The target is a bacterial dinitrogenase iron-molybdenum cofactor biosynthesis domain-containing protein.

Target sequence: MALTHWGFIYTAAGSAAGGEVNVVDTGRCRTVLVGVGRPEEGVEAARRLVEEGVQLIELCGGFGPVWAGRVIEAIGGAVPVGTVGYGPEAVDQVHAIFS

Starting nanobody, numbered sequentially: QVQLVESGGGLVQAGGSLTLSCVASGRTSSISGYGWFRQAPGKEREFVAAIKWRGGKTNYADSVKGRFTISRDDAKNTVYLQMNSLKPEETAVYYCAAREFSLRPPSRDDYDYWGQGTQVTVSS

Co-folded model of the target and the binder:
Amino acid sequence: MALTHWGFIYTAAGSAAGGEVNVVDTGRCRTVLVGVGRPEEGVEAARRLVEEGVQLIELCGGFGPVWAGRVIEAIGGAVPVGTVGYGPEAVDQVHAIFS
Amino acid sequence: QVQLVESGGGLVQAGGSLTLSCVASGRTSSISGYGWFRQAPGKEREFVAAIKWRGGKTNYADSVKGRFTISRDDAKNTVYLQMNSLKPEETAVYYCAAREFSLRPPSRDDYDYWGQGTQVTVSS
């Protein structure tokens, strides 16, 4: 079994209403990139990705564990959901970027 | 910028079979599904069948279930409609359609790209 179809959901300021979608298909792997304005918009994006047949979903660091859990619940655990975290050495840098 | 070209239409006797093909070209990587529709003279276009890009989940109009089969060949970017046990009332122009992935909930009749159509004539 290989990864051939997956989704990545990220938050980005200025995302269009309803989100932004970019698909990259190498012929061996279809990657669906979904940009949303806020983490709560990622819940519906995840449902659409599951309907699309992705094997897993990854979430950018803007989601955090609470929203990752909500995404998992919304799709009933249909596929694995991963997220990004930063270690403590990055706390000041992350704070400066997002404050 | 997806182009769809149908082929395989023609004249067939009632009870016969026909296979339609639809070749997709252009920016097909974003397509989430394909469908077939048909329009008889003087009637509104109606849904026939749909297939999702991944997983191969299919959906059919009640009037064709059990007789028609939609399928795809990913390597050729081609979608097929196998039509068996054809009836004279299925005489129509058959259209291939494609839908891009969208964050909005999908609707059976909302497709982004359409072919020019291929004529199917079923004689009695």
């Amino acid at each position: 079994m290989a990864l051939t179809h997956w989704g990545f959901i990220y938050t980005a300021a200025g995302s269009a209403a309803g989100g932004e979608v970019n698909v990259v298909d190498t012929g061996r792997c279809r990657t669906v990139l979904v940009g949303v304005g806020r983490p709560e918009e990622g819940v519906e994006a995840a449902r659409r990705l599951v309907e699309e047949g992705v094997q897993l979903i990854e979430l950018c660091g803007g989601f955090g564990p609470v929203w990752a859990g909500r995404v998992i619940e919304a799709i009933g655990g249909a596929v694995p959901v991963g997220t990004v975290g930063y270690g403590p050495e990055a706390v000041d840098q992350v704070h400066a970027i997002f404050s | 910028q997806v182009q769809l070209v149908e082929s395989g239409g023609g004249l067939v006797q009632a009870g016969g079979s026909l296979t339609l093909s639809c070749v997709a070209s252009g920016r097909t990587s974003s397509i989430s599904g394909y469908g077939w529709f048909r329009q008889a003279p003087g009637k509104e276009r109606e849904f026939v069948a749909a297939i999702k890009w991944r997983g191969g989940k299919t959906n059919y109009a009640d009037s064709v279930k059990g007789r028609f089969t939609i399928s795809r060949d990913d390597a050729k970017n081609t979608v097929y409609l196998q039509m068996n046990s054809l009836k004279p009332e299925e005489t129509a122009v058959y259209y291939c359609a494609a839908r891009e992935f969208s964050l909005r909930p999908p609707s059976r009749d909302d497709y982004d790209y359409w072919g020019q159509g291929t004529q199917v004539t079923v004689s009695s």

All structures and binding effects described here are computed and await experimental confirmation.

The first mutant combines S29G, S30R and S32R in CDR1. Ser29 makes a backbone hydrogen bond to target Arg30, Ser30 rests against target Val23, and Ser32 grazes target Arg30 and Glu52. The predicted binding verdict is unfavorable, and the starting nanobody remains the working design. No reliable binding mode emerges, perhaps because two long, positive side chains are poorly accommodated near target Arg30.

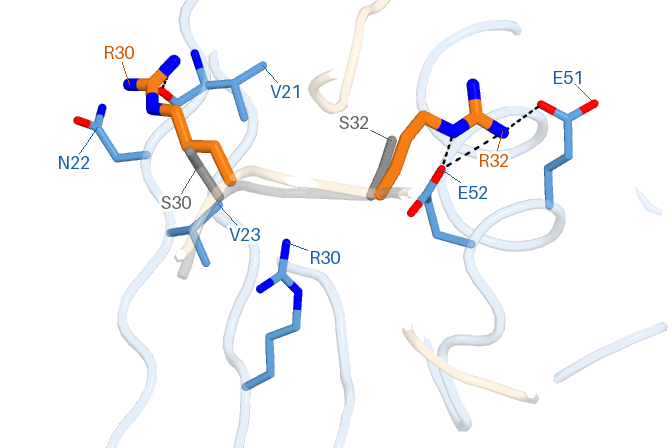
S30R and S32R near target Val23, Arg30 and Glu52, with old side chains gray, new ones orange and target residues blue. In every panel, a dashed line is a polar contact in that particular model; a bond that most other predictions lack is treated as absent in the text.

S102Y, L103H and P105W alter CDR3. Leu103 lies against target Gly19, Val21, Val34 and Ala45, while Ser102 and Pro105 brush target Arg48, the proline also reaching Glu44. When these mutations are introduced, the modelled complex is weaker, and they are discarded. The mutant cannot be placed with confidence. Polar histidine may suit the nonpolar patch poorly, or the added aromatics may crowd the loop.

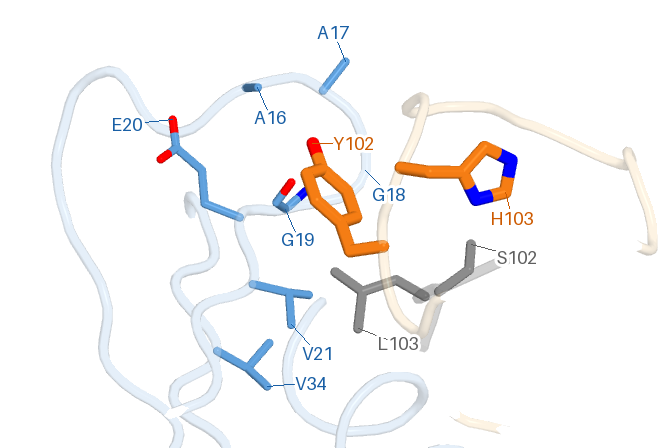
L103H and S102Y, overlaid on the earlier pose, near target Gly19, Val21 and Val34.

G55A adds a methyl group in CDR2, where Gly55 has no persistent target contact. The mutant is expected to surpass the working design in binding, and replaces it. Ala55 lightly touches target Glu51 and Glu52. Binder Arg54 gains a salt bridge to target Asp25 and displaces binder Trp53 as a contact for target Arg30, despite the like charges. Alanine may restrain the loop in a useful conformation.

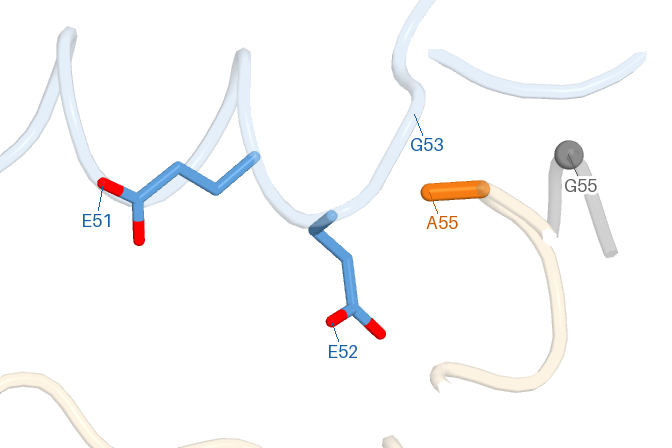
G55A beside target Glu51, Glu52 and Gly53.

F101L and S102I change adjacent CDR3 residues. Phe101 contacts target Val21, Val32, Arg48, Leu49 and Glu52, and Ser102 now has a backbone hydrogen bond to Arg48. Built from the working design, this mutant is the weaker predicted binder and is dropped. Leu101 retains only Val21 and Glu52, and Ile102 loses the hydrogen bond. Leucine probably underfills the site, although either mutation could contribute.

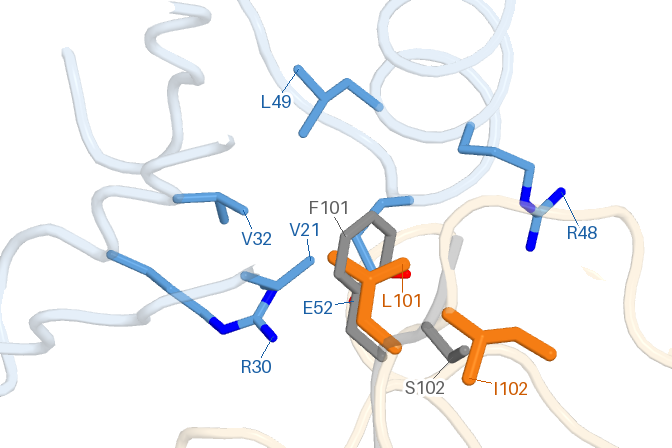
F101L and S102I among target Val21, Val32, Arg48, Leu49 and Glu52.

R54N and A55F fall in CDR2. Arg54 lies along target His5 and Arg30 and pairs with Asp25, while Ala55 skims target Glu51 and Glu52. Introducing the pair sharply lowers predicted affinity, so neither is kept. No dependable pose is found. Asparagine lacks the reach and charge of arginine, and phenylalanine may be too bulky.

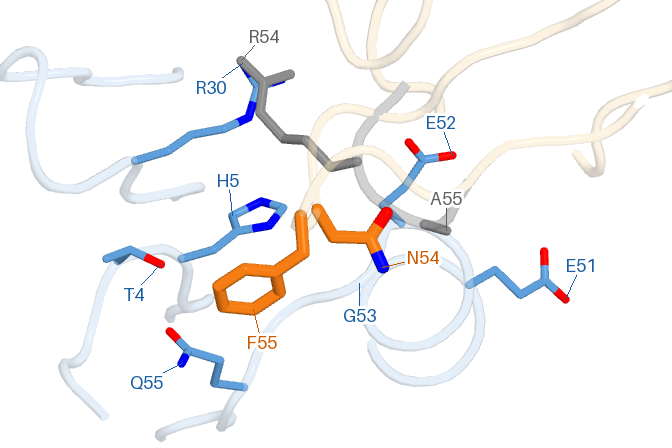
R54N and A55F near target His5, Arg30, Glu51 and Glu52.

Another mutant pairs R54N with S32T, replacing the same arginine and a serine now hydrogen-bonded to target Glu52. With these mutations, the binder is predicted to hold the target far less firmly, and the working design stands. Placement is again uncertain. The shared R54N is a plausible cause, but threonine's extra methyl could also disturb the bond to Glu52.

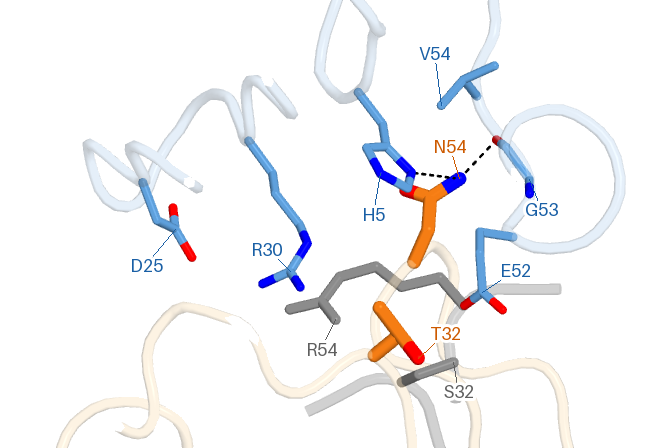
R54N and S32T near target His5, Asp25, Arg30 and Glu52.

S30L and R104K replace a CDR1 serine that now only grazes target Val23 and Arg30 and a CDR3 arginine with no lasting contact. The computed verdict on binding is favorable, and both enter the working design. Leu30 keeps the same light contacts, Lys104 brushes target Arg48, and binder Arg54 switches its salt bridge from target Asp25 to Glu52. These shifts do not clearly explain the gain.

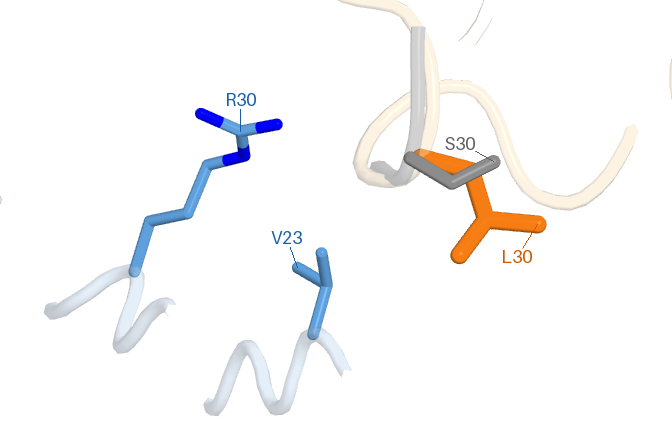
S30L beside target Val23 and Arg30.

S29N and L30D follow in CDR1. Ser29 sits against target Asp25 and bonds through its backbone to target Arg30, while Leu30 skims Val23 and Arg30. Once both are introduced, the predicted complex is weaker, and they are set aside. Local contacts persist, but binder Lys52 loses a salt bridge to target Glu51. Aspartate may be unwelcome beside nonpolar Val23 and near acidic Asp25.

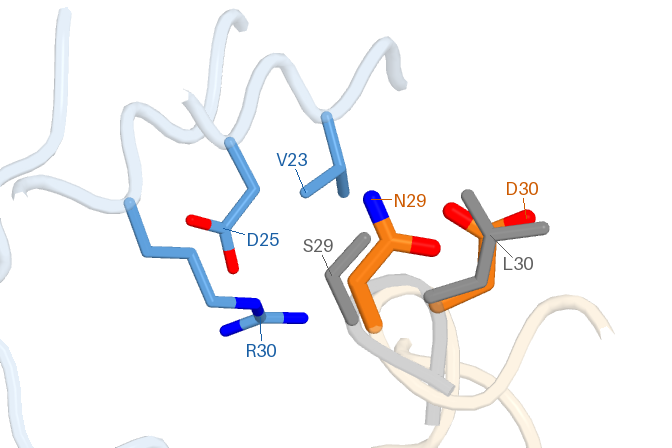
S29N and L30D near target Val23, Asp25 and Arg30.

S32A and R54L replace two residues that engage target Glu52, Ser32 by a hydrogen bond and Arg54 by a salt bridge. The mutant is expected to fall far short of the working design in binding and is not retained. Leu54 preserves arginine's packing against target His5 and Arg30, but both bonds to Glu52 disappear, as does the bridge from binder Lys52 to target Glu51. New bonds from binder Ile31, Lys52 and Arg99 apparently cannot compensate, suggesting that packing alone is insufficient at these positions.

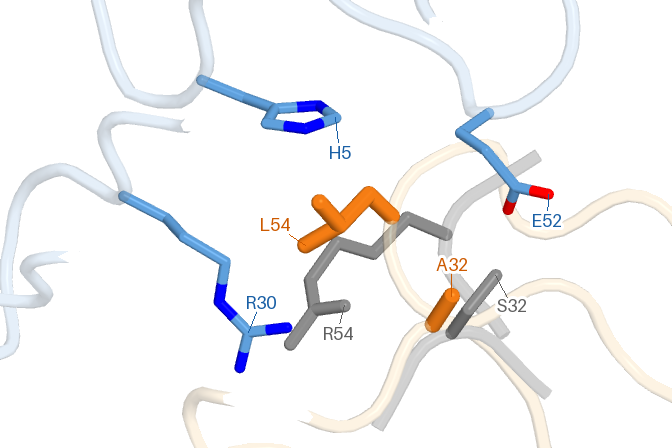
R54L and S32A near target His5, Arg30 and Glu52.

I31V shortens a CDR1 residue that grazes target Arg30 and Glu52, and K52I replaces the CDR2 lysine paired with target Glu51. This mutant is the stronger predicted binder and becomes the working design. Val31 keeps the light contacts, and Ile52 merely brushes Glu51 and Glu52. The salt bridge is thus dispensable here, but the contacts leave the improvement unexplained.

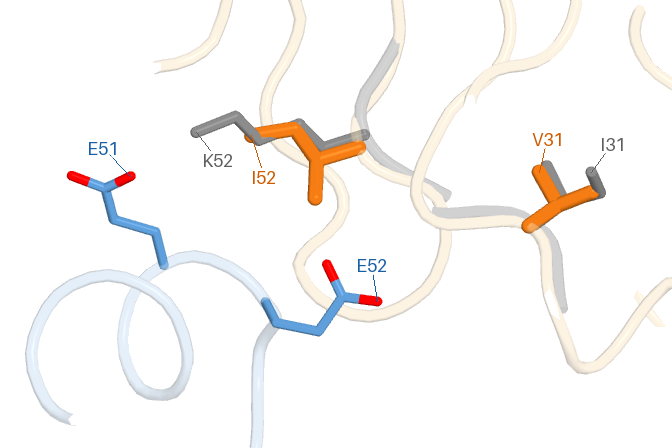
K52I and I31V beside target Glu51 and Glu52.

R54Y, L103Q and P105W span CDR2 and CDR3. Arg54 rests on target His5 and Arg30, Leu103 covers target Gly18, Gly19, Val21, Val34 and Ala45, and Pro105 grazes target Arg48. Introducing all three greatly lowers computed affinity, and none is carried forward. The model yields no trustworthy pose. Losing the arginine and placing an amide on the nonpolar patch are both plausible costs, inseparable here from the added tryptophan.

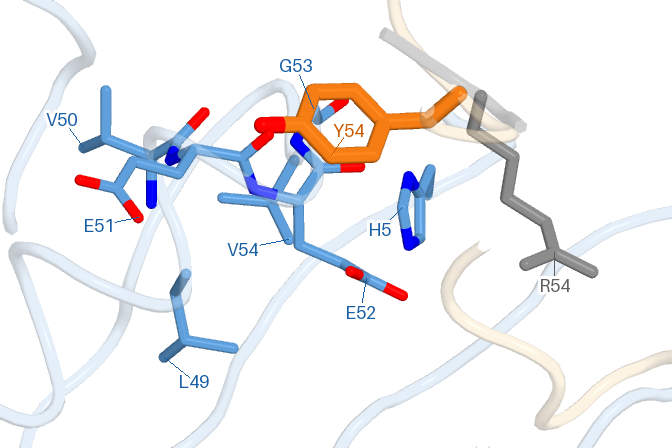
R54Y, overlaid on the earlier pose, near target His5, Glu51 and Glu52.

The next mutant carries S29F, G33A and P106Y. Ser29 contacts target Asp25 and Arg30, Gly33 has no stable contact, and Pro106 skims target Arg48 and Glu51. With these mutations, the binder is expected to hold the target more firmly, and all three are kept. Phe29 adds packing against target Val23 while preserving the backbone bond to Arg30. Ala33 stays clear of the target and Tyr106 only brushes Arg48, but binder Leu103 and Lys104 gain backbone hydrogen bonds to Arg48. Both the added nonpolar contact and a resettled CDR3 may help.

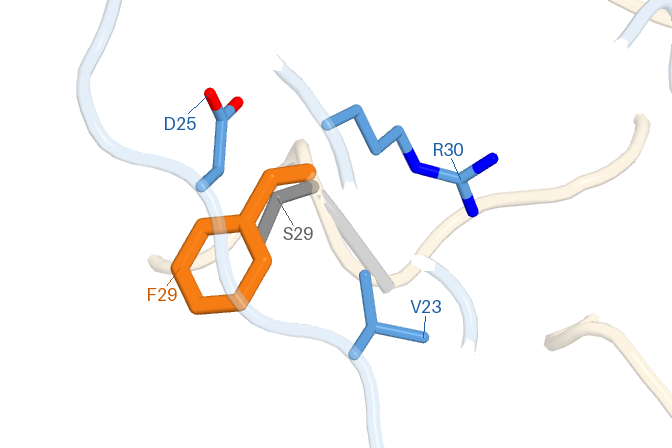
S29F near target Val23, Asp25 and Arg30.

L103I and Y106G return to CDR3. Leu103 contacts target Gly18, Val34, Ala45 and Arg48, bonding to the last through its backbone, and Tyr106 grazes Arg48. The predicted binding verdict is favorable, and the working design takes both mutations. Ile103 keeps the packing, while Gly106 makes no steady contact. The backbone bonds from positions 103 and 104 vanish and binder Arg99 approaches the like-charged Arg48, but binder Ser107 gains a hydrogen bond to Arg48 and binder Arg108 a salt bridge to target Glu44. Glycine may free the loop to make these contacts.

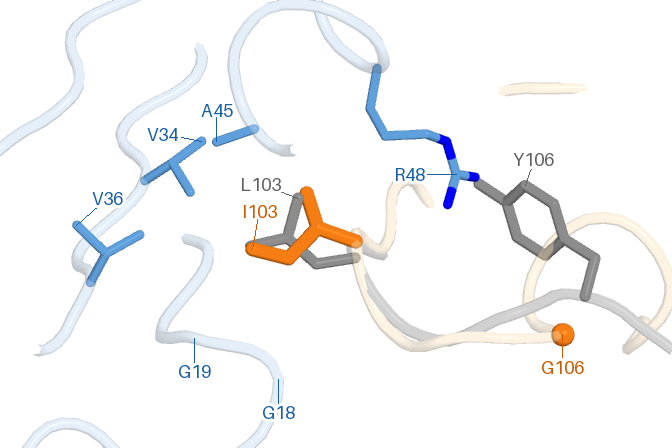
L103I and Y106G near target Gly18, Val34, Ala45 and Arg48.

R54G, S102Y and S107P replace the arginine lying on target His5 and Arg30 and two serines hydrogen-bonded to target Arg48, Ser102 through its backbone. When they are introduced, the modelled complex is much weaker, and the working design is unchanged. No pose is well supported. Glycine removes the side chain at 54 and proline cannot donate a hydrogen bond, so several anchors may be lost together.

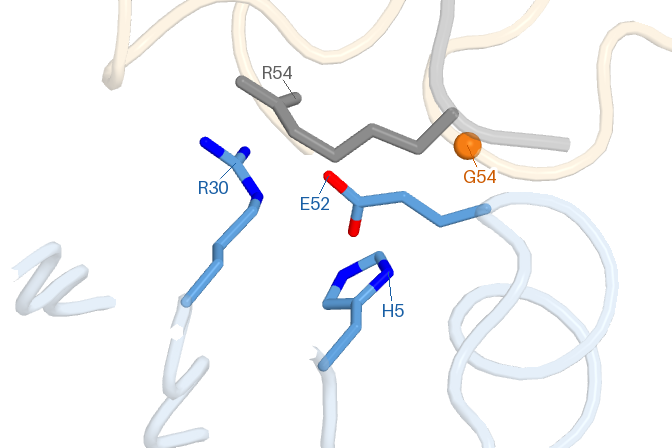
R54G near target His5, Arg30 and Glu52.

I103H and R108P also lie in CDR3. Ile103 contacts target Gly18, Val34, Ala45 and Arg48, while Arg108 forms salt bridges with target Glu44 and Glu51 and lies against Arg48. The mutant is expected to bind far less well than the working design and is discarded. His103 retains only Val34 and Ala45, Pro108 has no steady contact, and binder Ser107 loses its bond to Arg48. Reduced packing and lost charge pairing probably both contribute.

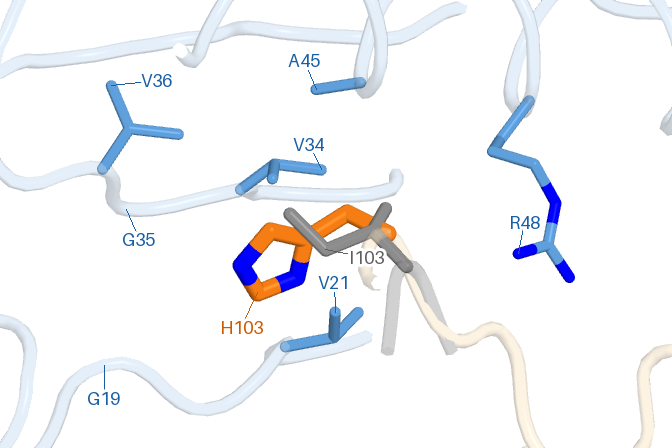
I103H near target Val34, Ala45 and Arg48.

F29T and S32T alter CDR1, where Phe29 lies against target Val23 and Asp25 and Ser32 hydrogen-bonds to target Glu52. This mutant is by far the weaker predicted binder and is not adopted. Thr29 keeps only the backbone bond to target Arg30. Thr32 and binder Ile52 now press against Glu52, but the hydrogen bond is gone. Threonine seems too small at 29 and poorly oriented at 32, though the effects are not separated.

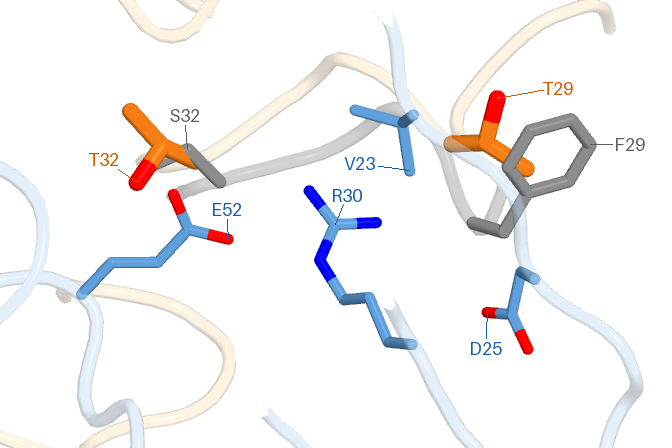
F29T and S32T near target Val23, Asp25, Arg30 and Glu52.

The best design carries S29F, S30L, I31V, G33A, K52I, G55A, L103I, R104K and Y106G (originally Pro106). It has a confidently modelled interface and is predicted to bind far better than the starting nanobody.

Final sequence: QVQLVESGGGLVQAGGSLTLSCVASGRTFLVSAYGWFRQAPGKEREFVAAIIWRAGKTNYADSVKGRFTISRDDAKNTVYLQMNSLKPEETAVYYCAAREFSIKPGSRDDYDYWGQGTQVTVSS

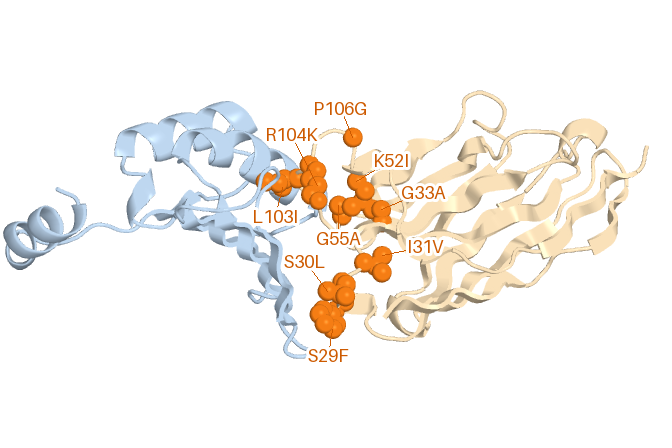
The final complex, with the target pale blue, the binder pale orange and side chains that differ from the start as orange spheres.

The predictions favor a nonpolar CDR3 core, with phenylalanine at binder position 101 against target Val21, Val32 and Leu49, and isoleucine or leucine at 103 against Val34 and Ala45. Around it, they favor serines at 102 and 107 bonded to target Arg48, glycine at 106, and arginine at 108 paired with target Glu44 and Glu51. In the other loops, they favor phenylalanine at 29 over target Val23, serine at 32 bonded to target Glu52, and alanine at 55. Arginine is preferred at 54, on target His5 and Arg30, despite the neighboring positive charge.

They disfavor replacing binder Arg54 or Ser32, polar residues at 103, charge at 30, smaller side chains at 29 or 101, and bulk at 102 or 105. Only G55A is tested alone, so the other preferences are inferred from combined mutations.